The target is the endoribonuclease YoeB, the toxin of a bacterial toxin-antitoxin pair. Its site spans an acidic stretch of helix, neighbouring strands and loops with exposed hydrophobic side chains.

Target sequence: MKKIWFDEAWDDYIYWQAQDKKTIKRINALLKDIERNYFSGIGKPEPLKGELSGFWSRRIDDTNRLLYRINNDTLEILSCRSHYDDK

The binder is an antibody Fv, starting as: VH: QVQLVQSGAEVKKPGASVKVSCKASGYQFNVYAIHWVRQAPGQGLEWMGRITMWRGITKYAPRLQDRVTMTRDTSTSTVYMELSSLRSEDTAVYYCARDNSINTRLGSALAYWGQGTTVTVSS VL: DVVMTQSPLSLPVTLGQPASISCKSSQSLLDSNGINFLNWFQQRPGQSPRRLIYKASERASGVPDRFSGSGSGTDFTLKISRVEAEDVGVYYCMQDFQFPYTFGQGTRLEIK

A model of the two together, with the target as the first chain:
């Protein structure tokens, strides 16, 4: 499955590689699960509303979310370090 | 139809500030970054900086970074560029332009442009 | 900063004839994936810039096929196979390889 990272999401991913191996492993597990099932599975997948309509959220931990969308079977990753936009 | 509609012309004195708005429509505002480019009379184009929409992350041209501030308001789909400590050399047409890529490492290619805002700085 | 140098700066052309504009960068714009981060814009009198070409050779949507871009690395060319009256304006190259993005000085295309 092709993945495209928003600039901010790629910076988040590199941040986690340097800071916390557990978080990277969790992110990788979520990405693998999305390939199997776009909108169901681990991390409590939830659709976002309003300005992020079309994007989905999965939980990385209590404070961080993986935000993504599927566009022509391509996984587009908006963020993997945000915890404020879920609300 | 992607549209970027900018605020009207401004006349300012040296030392003042100006804030130009750029209202976006016809696409998902939160997906694409907005860049600002200016053009002094009879001159070429100068890139001023860019703001991402998701978290509002900015990157400014080094020549301007001490004087320029870019912000966005997602509730109105509007981006703002503020330039402070104005000088006569800041007299220009200011353009907003939409990035056509979600990842600038794959190229930005400013695909859609606002109509421009004339800012005149005169004593 | 990456310096972008265009030539010629003034280009008088007879209607129906080809036109060619050169753009040179002070460093390579070619990345490790084979992508050239070079764009061409047209600015008609009194108008905003309009994107013509991106990635050195890709024509933007709605741009006539008489416009083509070529080149790689540091040397790039915009060609108009047959100039029409509506092509009058200033043409700019721009690099988006690294911040700050930079433009060439512009080439003013005029009809003889």
């Amino acid at each position: 499955m092709k993945k495209i990272w928003f600039d901010e999401a790629w910076d988040d991913y590199i941040y986690w590689q340097a800071q916390d191996k557990k978080t990277i492993k969790r992110i990788n597990a979520l990405l693998k699960d999305i390939e199997r099932n776009y909108f169901s599975g681990i991390g409590k997948p939830e659709p976002l509303k309003g300005e992020l309509s079309g994007f989905w959220s999965r939980r990385i931990d209590d404070t961080n979310r993986l935000l993504y969308r599927i566009n022509n079977d391509t996984l587009e990753i908006l963020s993997c370090r945000s915890h404020y936009d879920d609300k | 139809q992607v549209q970027l509609v900018q605020s009207g012309a401004e006349v300012k004195k040296p030392g003042a500030s100006v804030k130009v708005s750029c209202k976006a429509s016809g696409y998902q505002f939160n997906v694409y970054a907005i860049h600002w480019v200016r053009q002094a009379p009879g001159q070429g184009l100068e890139w001023m900086g860019r703001i991402t929409m998701w978290r509002g992350i900015t990157k400014y041209a080094p020549r301007l970074q001490d004087r320029v501030t870019m912000t966005r308001d997602t509730s109105t789909s509007t981006v703002y560029m503020e330039l402070s400590s104005l000088r006569s050399e800041d007299t220009a047409v200011y353009y907003c332009a939409r990035d056509n890529s979600i990842n600038t490492r794959l190229g930005s290619a400013l695909a859609y442009w606002g109509q421009g805002t004339t800012v005149t700085v005169s004593s | 900063d990456v310096v972008m140098t265009q030539s010629p700066l003034s280009l008088p052309v007879t209607l129906g004839q080809p036109a060619s504009i050169s753009c040179k960068s002070s460093q390579s714009l070619l990345d490790s994936n084979g992508i050239n981060f070079l764009n061409w814009f047209q600015q008609r009198p009194g108008q905003s810039p309009r994107r013509l070409i991106y990635k050195a050779s890709e024509r933007a949507s709605g741009v006539p096929d008489r416009f083509s871009g070529s080149g790689s690395g540091t040397d790039f060319t915009l060609k108009i196979s047959r100039v029409e009256a509506e092509d009058v304006g200033v043409y700019y190259c721009m690099q988006d390889f690294q911040f700050p993005y930079t433009f060439g000085q512009g080439t003013r295309l005029e009809i003889k």

Every structure and binding outcome here is computed, and none is measured. The prefixes H: and L: denote the binder's heavy and light chains, each numbered sequentially, and unprefixed residues belong to the target. Each trial edits the working design, the best variant so far.

## Trial 1: H:T52R and H:R55E

Problem: How do H:T52R and H:R55E, both in CDR-H2, affect the thermodynamic favourability of binding?

Solution: It is predicted to fall sharply. H:Thr52 hydrogen-bonds to Glu8, while H:Arg55 forms a salt bridge with Asp12 and hydrogen-bonds to Ser79. The variant cannot be placed reliably, but a glutamate facing this acidic helix would plausibly be repelled.

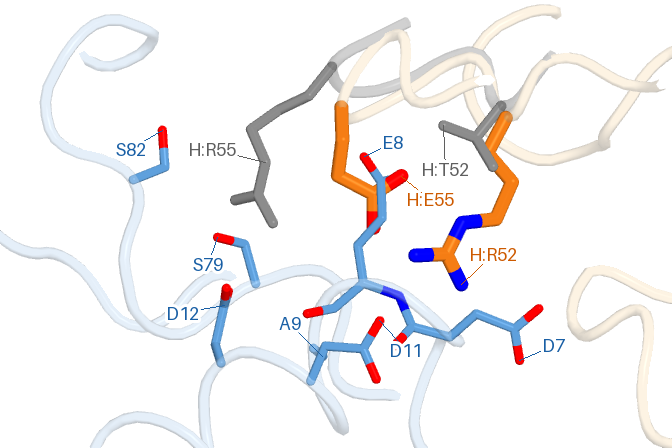
H:T52R and H:R55E are laid onto the earlier pose near Glu8 and Asp12, with old side chains gray, new ones orange and target residues blue. The close-ups each come from a single predicted structure, whose polar contacts are dashed; the text follows the consensus of the predictions, so the two can differ.

## Trial 2: H:Q28R and H:T52K

Problem: Would H:Q28R and H:T52K compromise the binder's hold?

Solution: Yes, severely, by prediction. H:Gln28, in CDR-H1, hydrogen-bonds to the Ser53 backbone, and H:Thr52 sits against Glu8. The new contacts are uncertain, though lysine may be too long for H:52 despite its complementary charge.

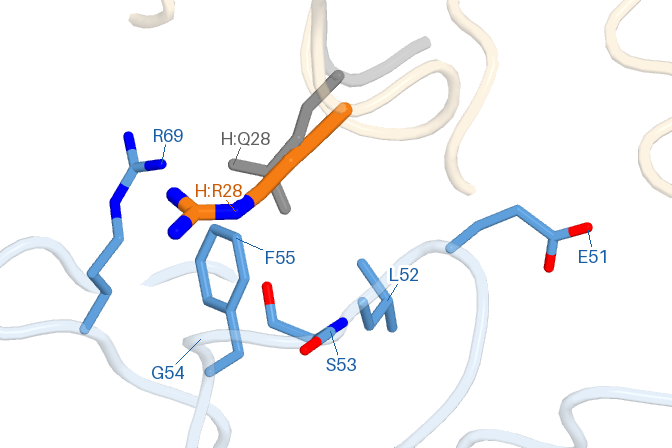
H:Q28R is shown near Glu51, Ser53 and Arg69.

## Trial 3: H:W54L and H:R55N

Problem: Are H:W54L and H:R55N likely to reinforce the interaction?

Solution: No, they are expected to undermine it. H:Trp54 lies against Leu52, Leu67 and Leu78, a hydrophobic patch. No dependable pose emerges, but leucine offers less surface to bury, and neutral asparagine cannot replace the salt bridge to Asp12.

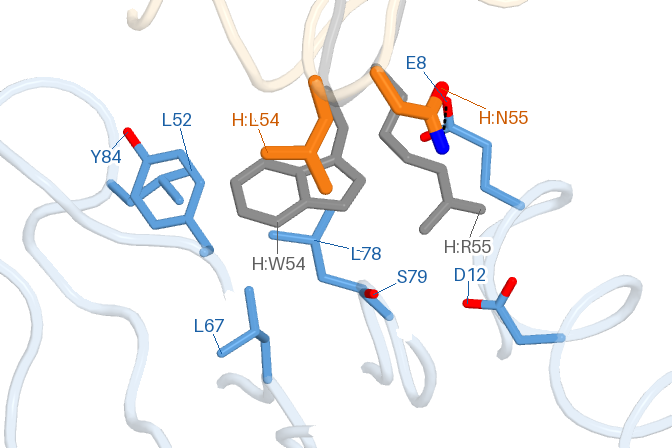
H:W54L and H:R55N appear with Asp12, Leu52, Leu67 and Leu78.

## Trial 4: H:I57L and H:I102V

Problem: With H:I57L and H:I102V, would you call the binder stronger or weaker?

Solution: Neither; predicted binding is comparable, so the working design stays. H:Leu57 rests on Glu8 as isoleucine does. In CDR-H3, H:Val102 keeps Phe6 but loses packing against Ile4 and Glu76, while H:Asn103 gains contact with Trp5. The lost packing seems dispensable or compensated.

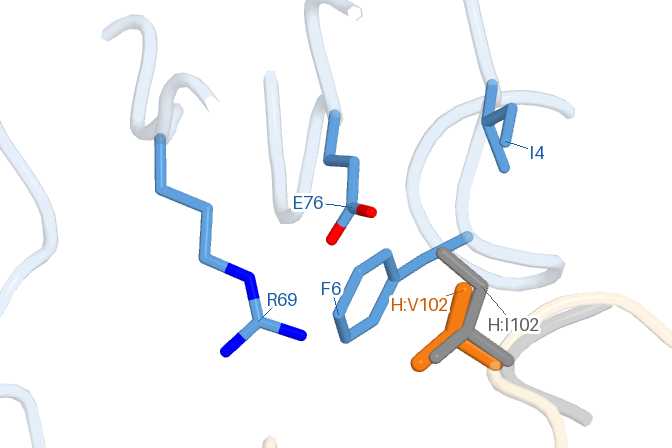
H:I102V is shown beside Ile4, Phe6 and Glu76.

## Trial 5: H:Q28Y and H:G56R

Problem: True or false: the H:Q28Y, H:G56R variant would outperform the working design.

Solution: False; it is predicted to bind far worse. Tyrosine replaces the glutamine bonded to Ser53, and arginine replaces a glycine that only grazes Glu8. Added bulk may disturb either loop, but without a trustworthy pose the cause stays open.

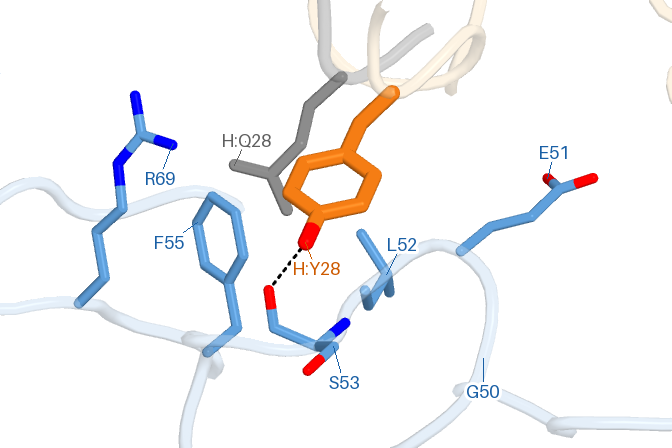
H:Q28Y is shown near Glu51, Ser53 and Arg69.

## Trial 6: H:I57V and H:T104Q

Problem: What do H:I57V and H:T104Q do to the favourability of binding?

Solution: It is essentially unaffected in the model, and neither edit is kept. H:Val57 still meets Glu8. H:Thr104 hydrogen-bonds to Asp7, whereas H:Gln104 hardly reaches it. The contacts do not explain why this loss costs so little.

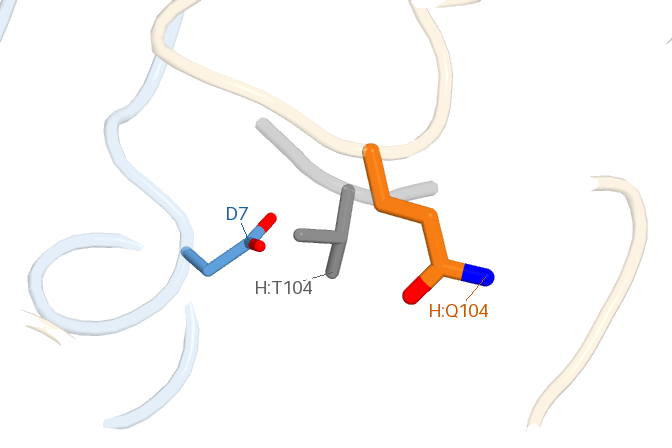
H:T104Q is shown beside Asp7.

## Trial 7: H:V31N and H:W54M

Problem: Would H:V31N and H:W54M loosen the binder's hold?

Solution: Yes, the predicted hold is much weaker. H:Val31 touches Phe6 and Phe55, and H:Trp54 covers the leucine patch. The variant's placement is unresolved, but a polar amide and a flexible methionine probably suit these greasy surfaces less well.

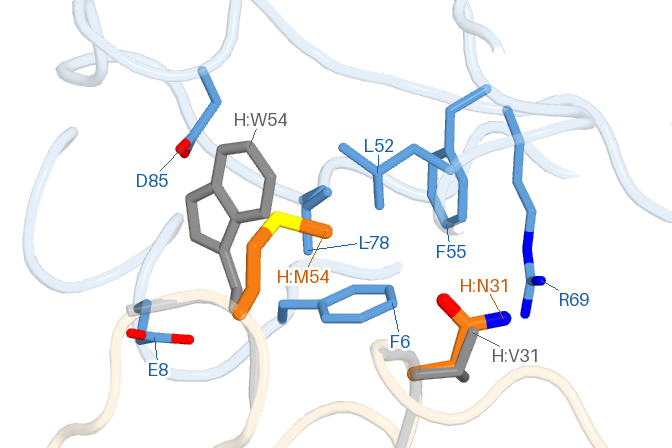
H:V31N and H:W54M are laid onto the earlier pose near Phe6, Leu52, Phe55 and Leu78.

## Trial 8: H:N103P and H:R105I

Problem: Is the interaction likely to be reinforced by H:N103P and H:R105I?

Solution: No, it is predicted to be badly undermined. H:Asn103 hydrogen-bonds to the Trp5 backbone, and H:Arg105 brushes Asp7 and Trp10. Proline cannot donate a hydrogen bond and may distort CDR-H3, although no reliable structure confirms this.

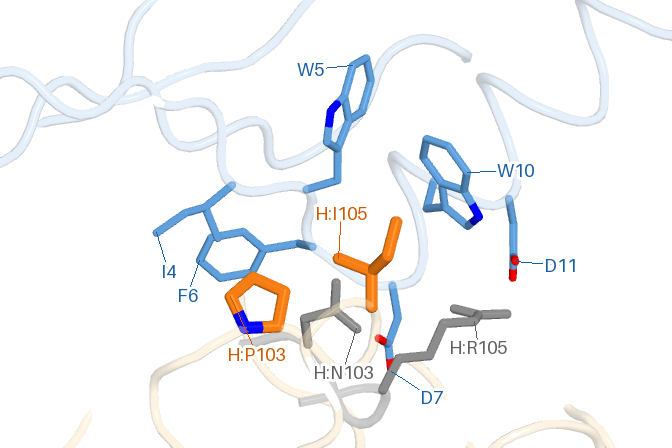
H:N103P and H:R105I appear with Trp5, Asp7 and Trp10.

## Trial 9: H:I102N and H:N103S

Problem: Do H:I102N and H:N103S make a stronger or weaker binder?

Solution: Stronger, by prediction, and both enter the working design. H:Asn102 stays against Phe6 while giving up packing on Ile4 and Glu76. H:Ser103 preserves the bond to the Trp5 backbone, and H:Arg105 now settles onto Trp10. Compact polar residues may help the loop seat itself, though neither edit can be credited alone.

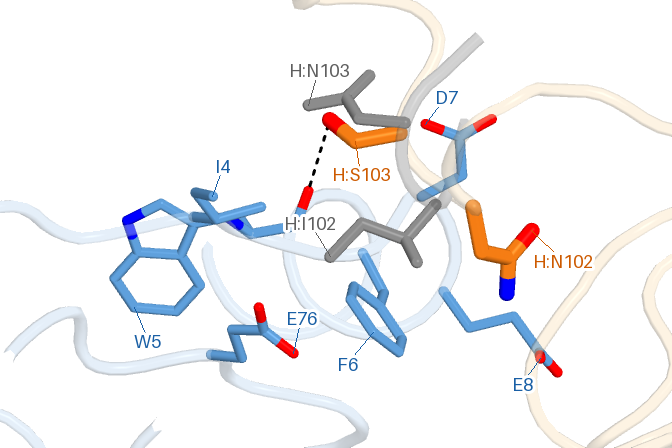
H:I102N and H:N103S appear with Ile4, Trp5, Phe6 and Asp7.

## Trial 10: H:N30I and H:W54F

Problem: True or false: adding H:N30I and H:W54F would improve on the working design.

Solution: True; predicted binding improves, and both are carried forward. H:Asn30 hydrogen-bonds to Glu51, whereas H:Ile30 leans on Leu52, and H:Thr74 now bonds to Glu51. H:Phe54 keeps the tryptophan's packing except at Leu52. Sharing the hydrophobic patch between an aliphatic residue and a ring may outweigh the loss of a salt bridge between H:Arg55 and Glu8.

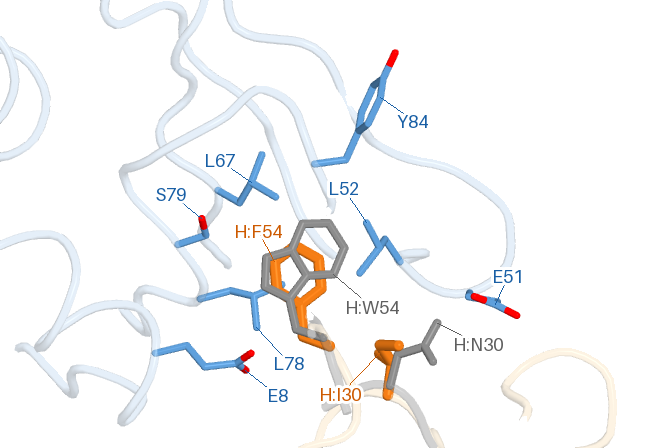
H:N30I and H:W54F appear with Glu51, Leu52, Leu67 and Leu78.

## Trial 11: H:Q28W and H:N102K

Problem: How does the favourability of binding respond to H:Q28W and H:N102K?

Solution: It goes down in the model. H:Gln28 now hydrogen-bonds to Arg69 and the backbones of Glu51 and Ser53; tryptophan adds packing but retains only the Glu51 bond. H:Lys102 gains a salt bridge with Glu76, yet loses the asparagine's bonds to Asp7 and Glu8 and approaches the positive Arg69. Lost bonds and repulsion plausibly outweigh the gains.

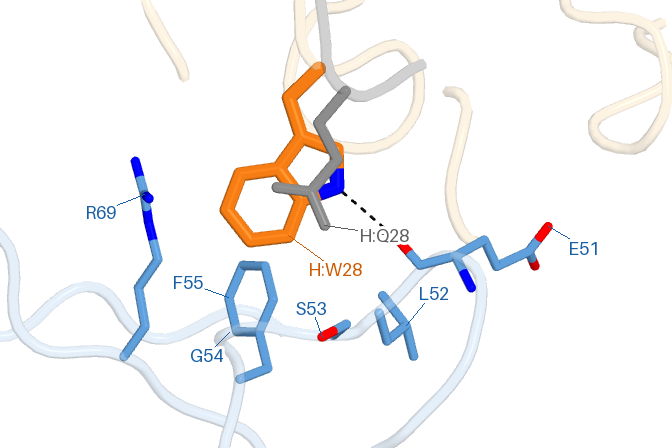
H:Q28W is shown near Glu51, Ser53, Phe55 and Arg69.

## Trial 12: H:R55L and H:G56L

Problem: Would H:R55L and H:G56L compromise the hold on YoeB?

Solution: Yes, the computed loss is large. H:Leu55 keeps the contacts with Glu8 but loses the Asp12 salt bridge and the hydrogen bonds to Ser79 and the Arg81 backbone. H:Leu56, like glycine, scarcely meets Glu8. The missing arginine network is a likely cause, though replacing glycine may also strain the loop.

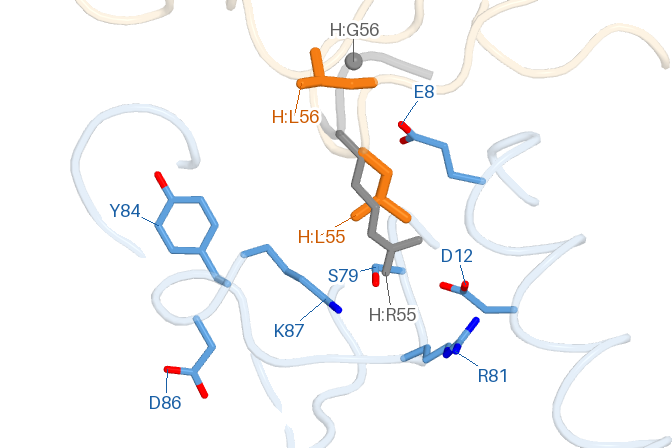
H:R55L and H:G56L appear with Glu8, Asp12, Ser79 and Arg81.

## Trial 13: H:R55N and H:T104Q

Problem: Should we expect H:R55N and H:T104Q to reinforce the interaction?

Solution: No, it is predicted to weaken greatly. The edits replace the arginine bridging to Asp12 and the threonine bonded to Asp7, and no convincing pose results. Since H:T104Q is tolerated in trial 6, suspicion falls mainly on the short, uncharged H:Asn55.

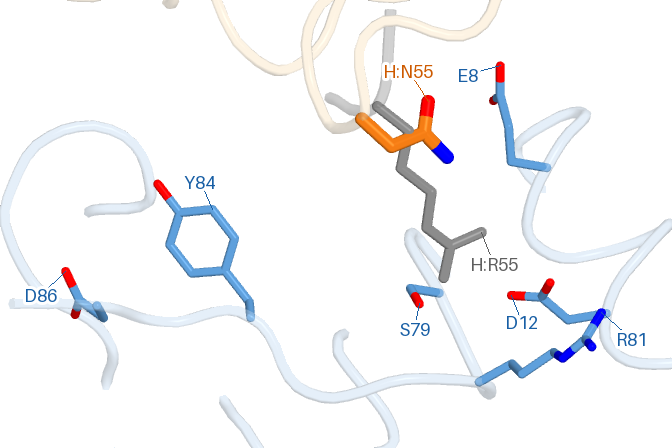
H:R55N is shown near Glu8, Asp12, Ser79 and Arg81.

## Trial 14: H:I57Y and H:S103Y

Problem: Would you call the H:I57Y, H:S103Y variant stronger or weaker?

Solution: Weaker, as modelled. H:Tyr57 still lies against Glu8. H:Tyr103 touches Ile4 and Phe6 and hydrogen-bonds to Glu76, but forfeits serine's bond to the Trp5 backbone. That bond may be worth more than the added surface.

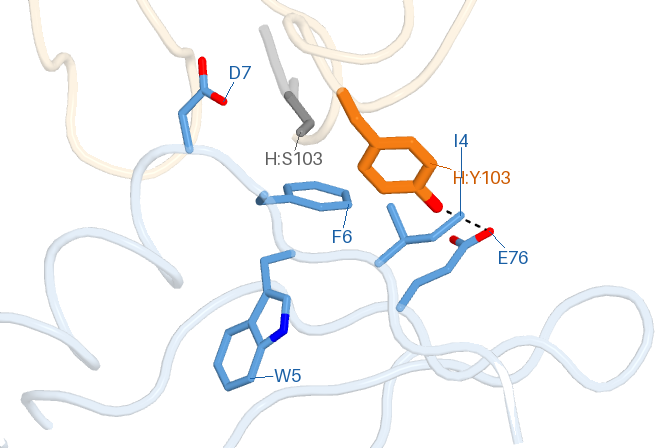
H:S103Y is shown beside Ile4, Trp5, Phe6 and Glu76.

## Trial 15: H:F54M and H:R105W

Problem: True or false: the H:F54M, H:R105W variant would outbind the working design.

Solution: False; its predicted binding falls far short. H:Met54 gains a backbone hydrogen bond to Glu8 but loses the ring's contact with Leu67. H:Trp105 keeps Trp10 but lacks arginine's bond to the Trp5 backbone, and H:Thr74 releases Glu51. Either edit could be responsible.

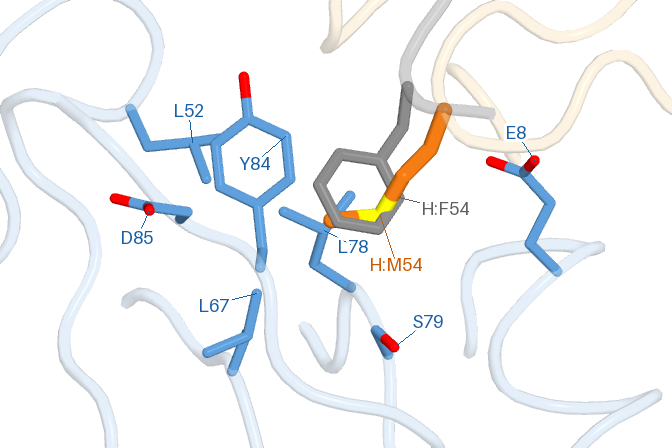
H:F54M is shown with Glu8, Leu67, Leu78 and Tyr84.

## Trial 16: H:Q28A and H:R105M

Problem: How is the favourability of binding affected by H:Q28A and H:R105M?

Solution: It drops steeply in the prediction. H:Ala28 cannot make glutamine's hydrogen bonds, H:Met105 has no steady hold on Trp5 or Trp10, and H:Thr74 again loses Glu51. Stripping polar anchors from both loops probably explains the drop.

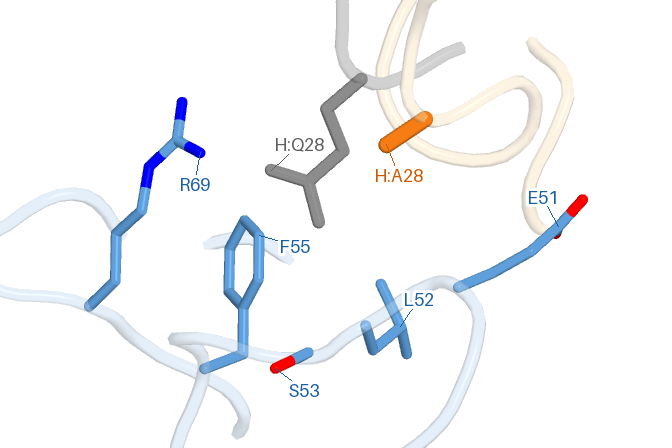
H:Q28A is shown near Glu51, Ser53 and Arg69.

## Trial 17: H:T52I and H:I57T

Problem: Would H:T52I and H:I57T compromise the binder's hold?

Solution: Unlikely; the hold is predicted to tighten, and both edits are kept. The hydrogen bond to Glu8 passes from H:Thr52 to H:Thr57, while both positions still press against that residue. H:Ile30 gains contact with Glu51, and H:Val31 with Leu78. Against this, H:Arg50 loses its salt bridge to Asp7, H:Phe54 its contact with Glu8, and H:Thr74 its bond to Glu51. The swap may improve the overall fit, but the contacts alone do not settle why.

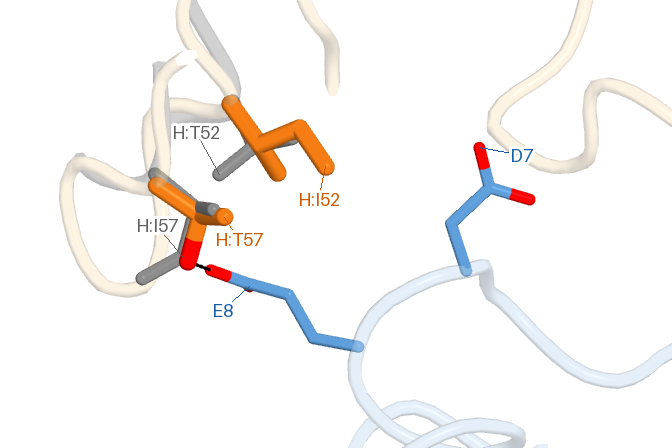
H:T52I and H:I57T appear beside Asp7 and Glu8.

## What the target wants

The best design carries H:N30I, H:T52I, H:W54F, H:I57T, H:I102N and H:N103S. It is predicted to bind far better than the start, through a confidently modelled interface made by the heavy chain.

Final sequences: VH: QVQLVQSGAEVKKPGASVKVSCKASGYQFIVYAIHWVRQAPGQGLEWMGRIIMFRGTTKYAPRLQDRVTMTRDTSTSTVYMELSSLRSEDTAVYYCARDNSNSTRLGSALAYWGQGTTVTVSS VL: DVVMTQSPLSLPVTLGQPASISCKSSQSLLDSNGINFLNWFQQRPGQSPRRLIYKASERASGVPDRFSGSGSGTDFTLKISRVEAEDVGVYYCMQDFQFPYTFGQGTRLEIK

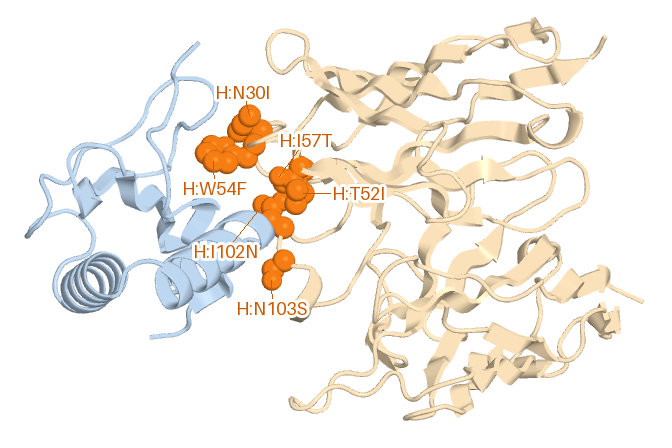
The final complex shows YoeB in pale blue and the binder in pale orange, with side chains that differ from the start as orange spheres.

Because the edits come in pairs, preferences at single positions are inferences. In CDR-H2, the predictions favour an aromatic ring at H:54 over the leucine patch and arginine at H:55, reaching Asp12, Ser79 and Arg81. Around Glu8 they favour modestly sized, neutral side chains that supply packing and a hydrogen bond, best arranged as H:Ile52 and H:Thr57.

In CDR-H1, they favour glutamine at H:28 for the target's loop backbone and Arg69, followed by aliphatic residues at H:30 and H:31. In CDR-H3, they favour compact polar residues at H:102 and H:103 along Trp5 to Asp7, and arginine at H:105 against Trp5 and Trp10. H:Thr104 bonds to Asp7 but appears more negotiable.

The predictions disfavour long positive side chains at H:52, leucine or methionine at H:54, large residues at H:56, proline or tyrosine at H:103, and every tested replacement of H:Gln28, H:Arg55 or H:Arg105. They also caution against buying extra packing at the price of hydrogen bonds to the target's backbone.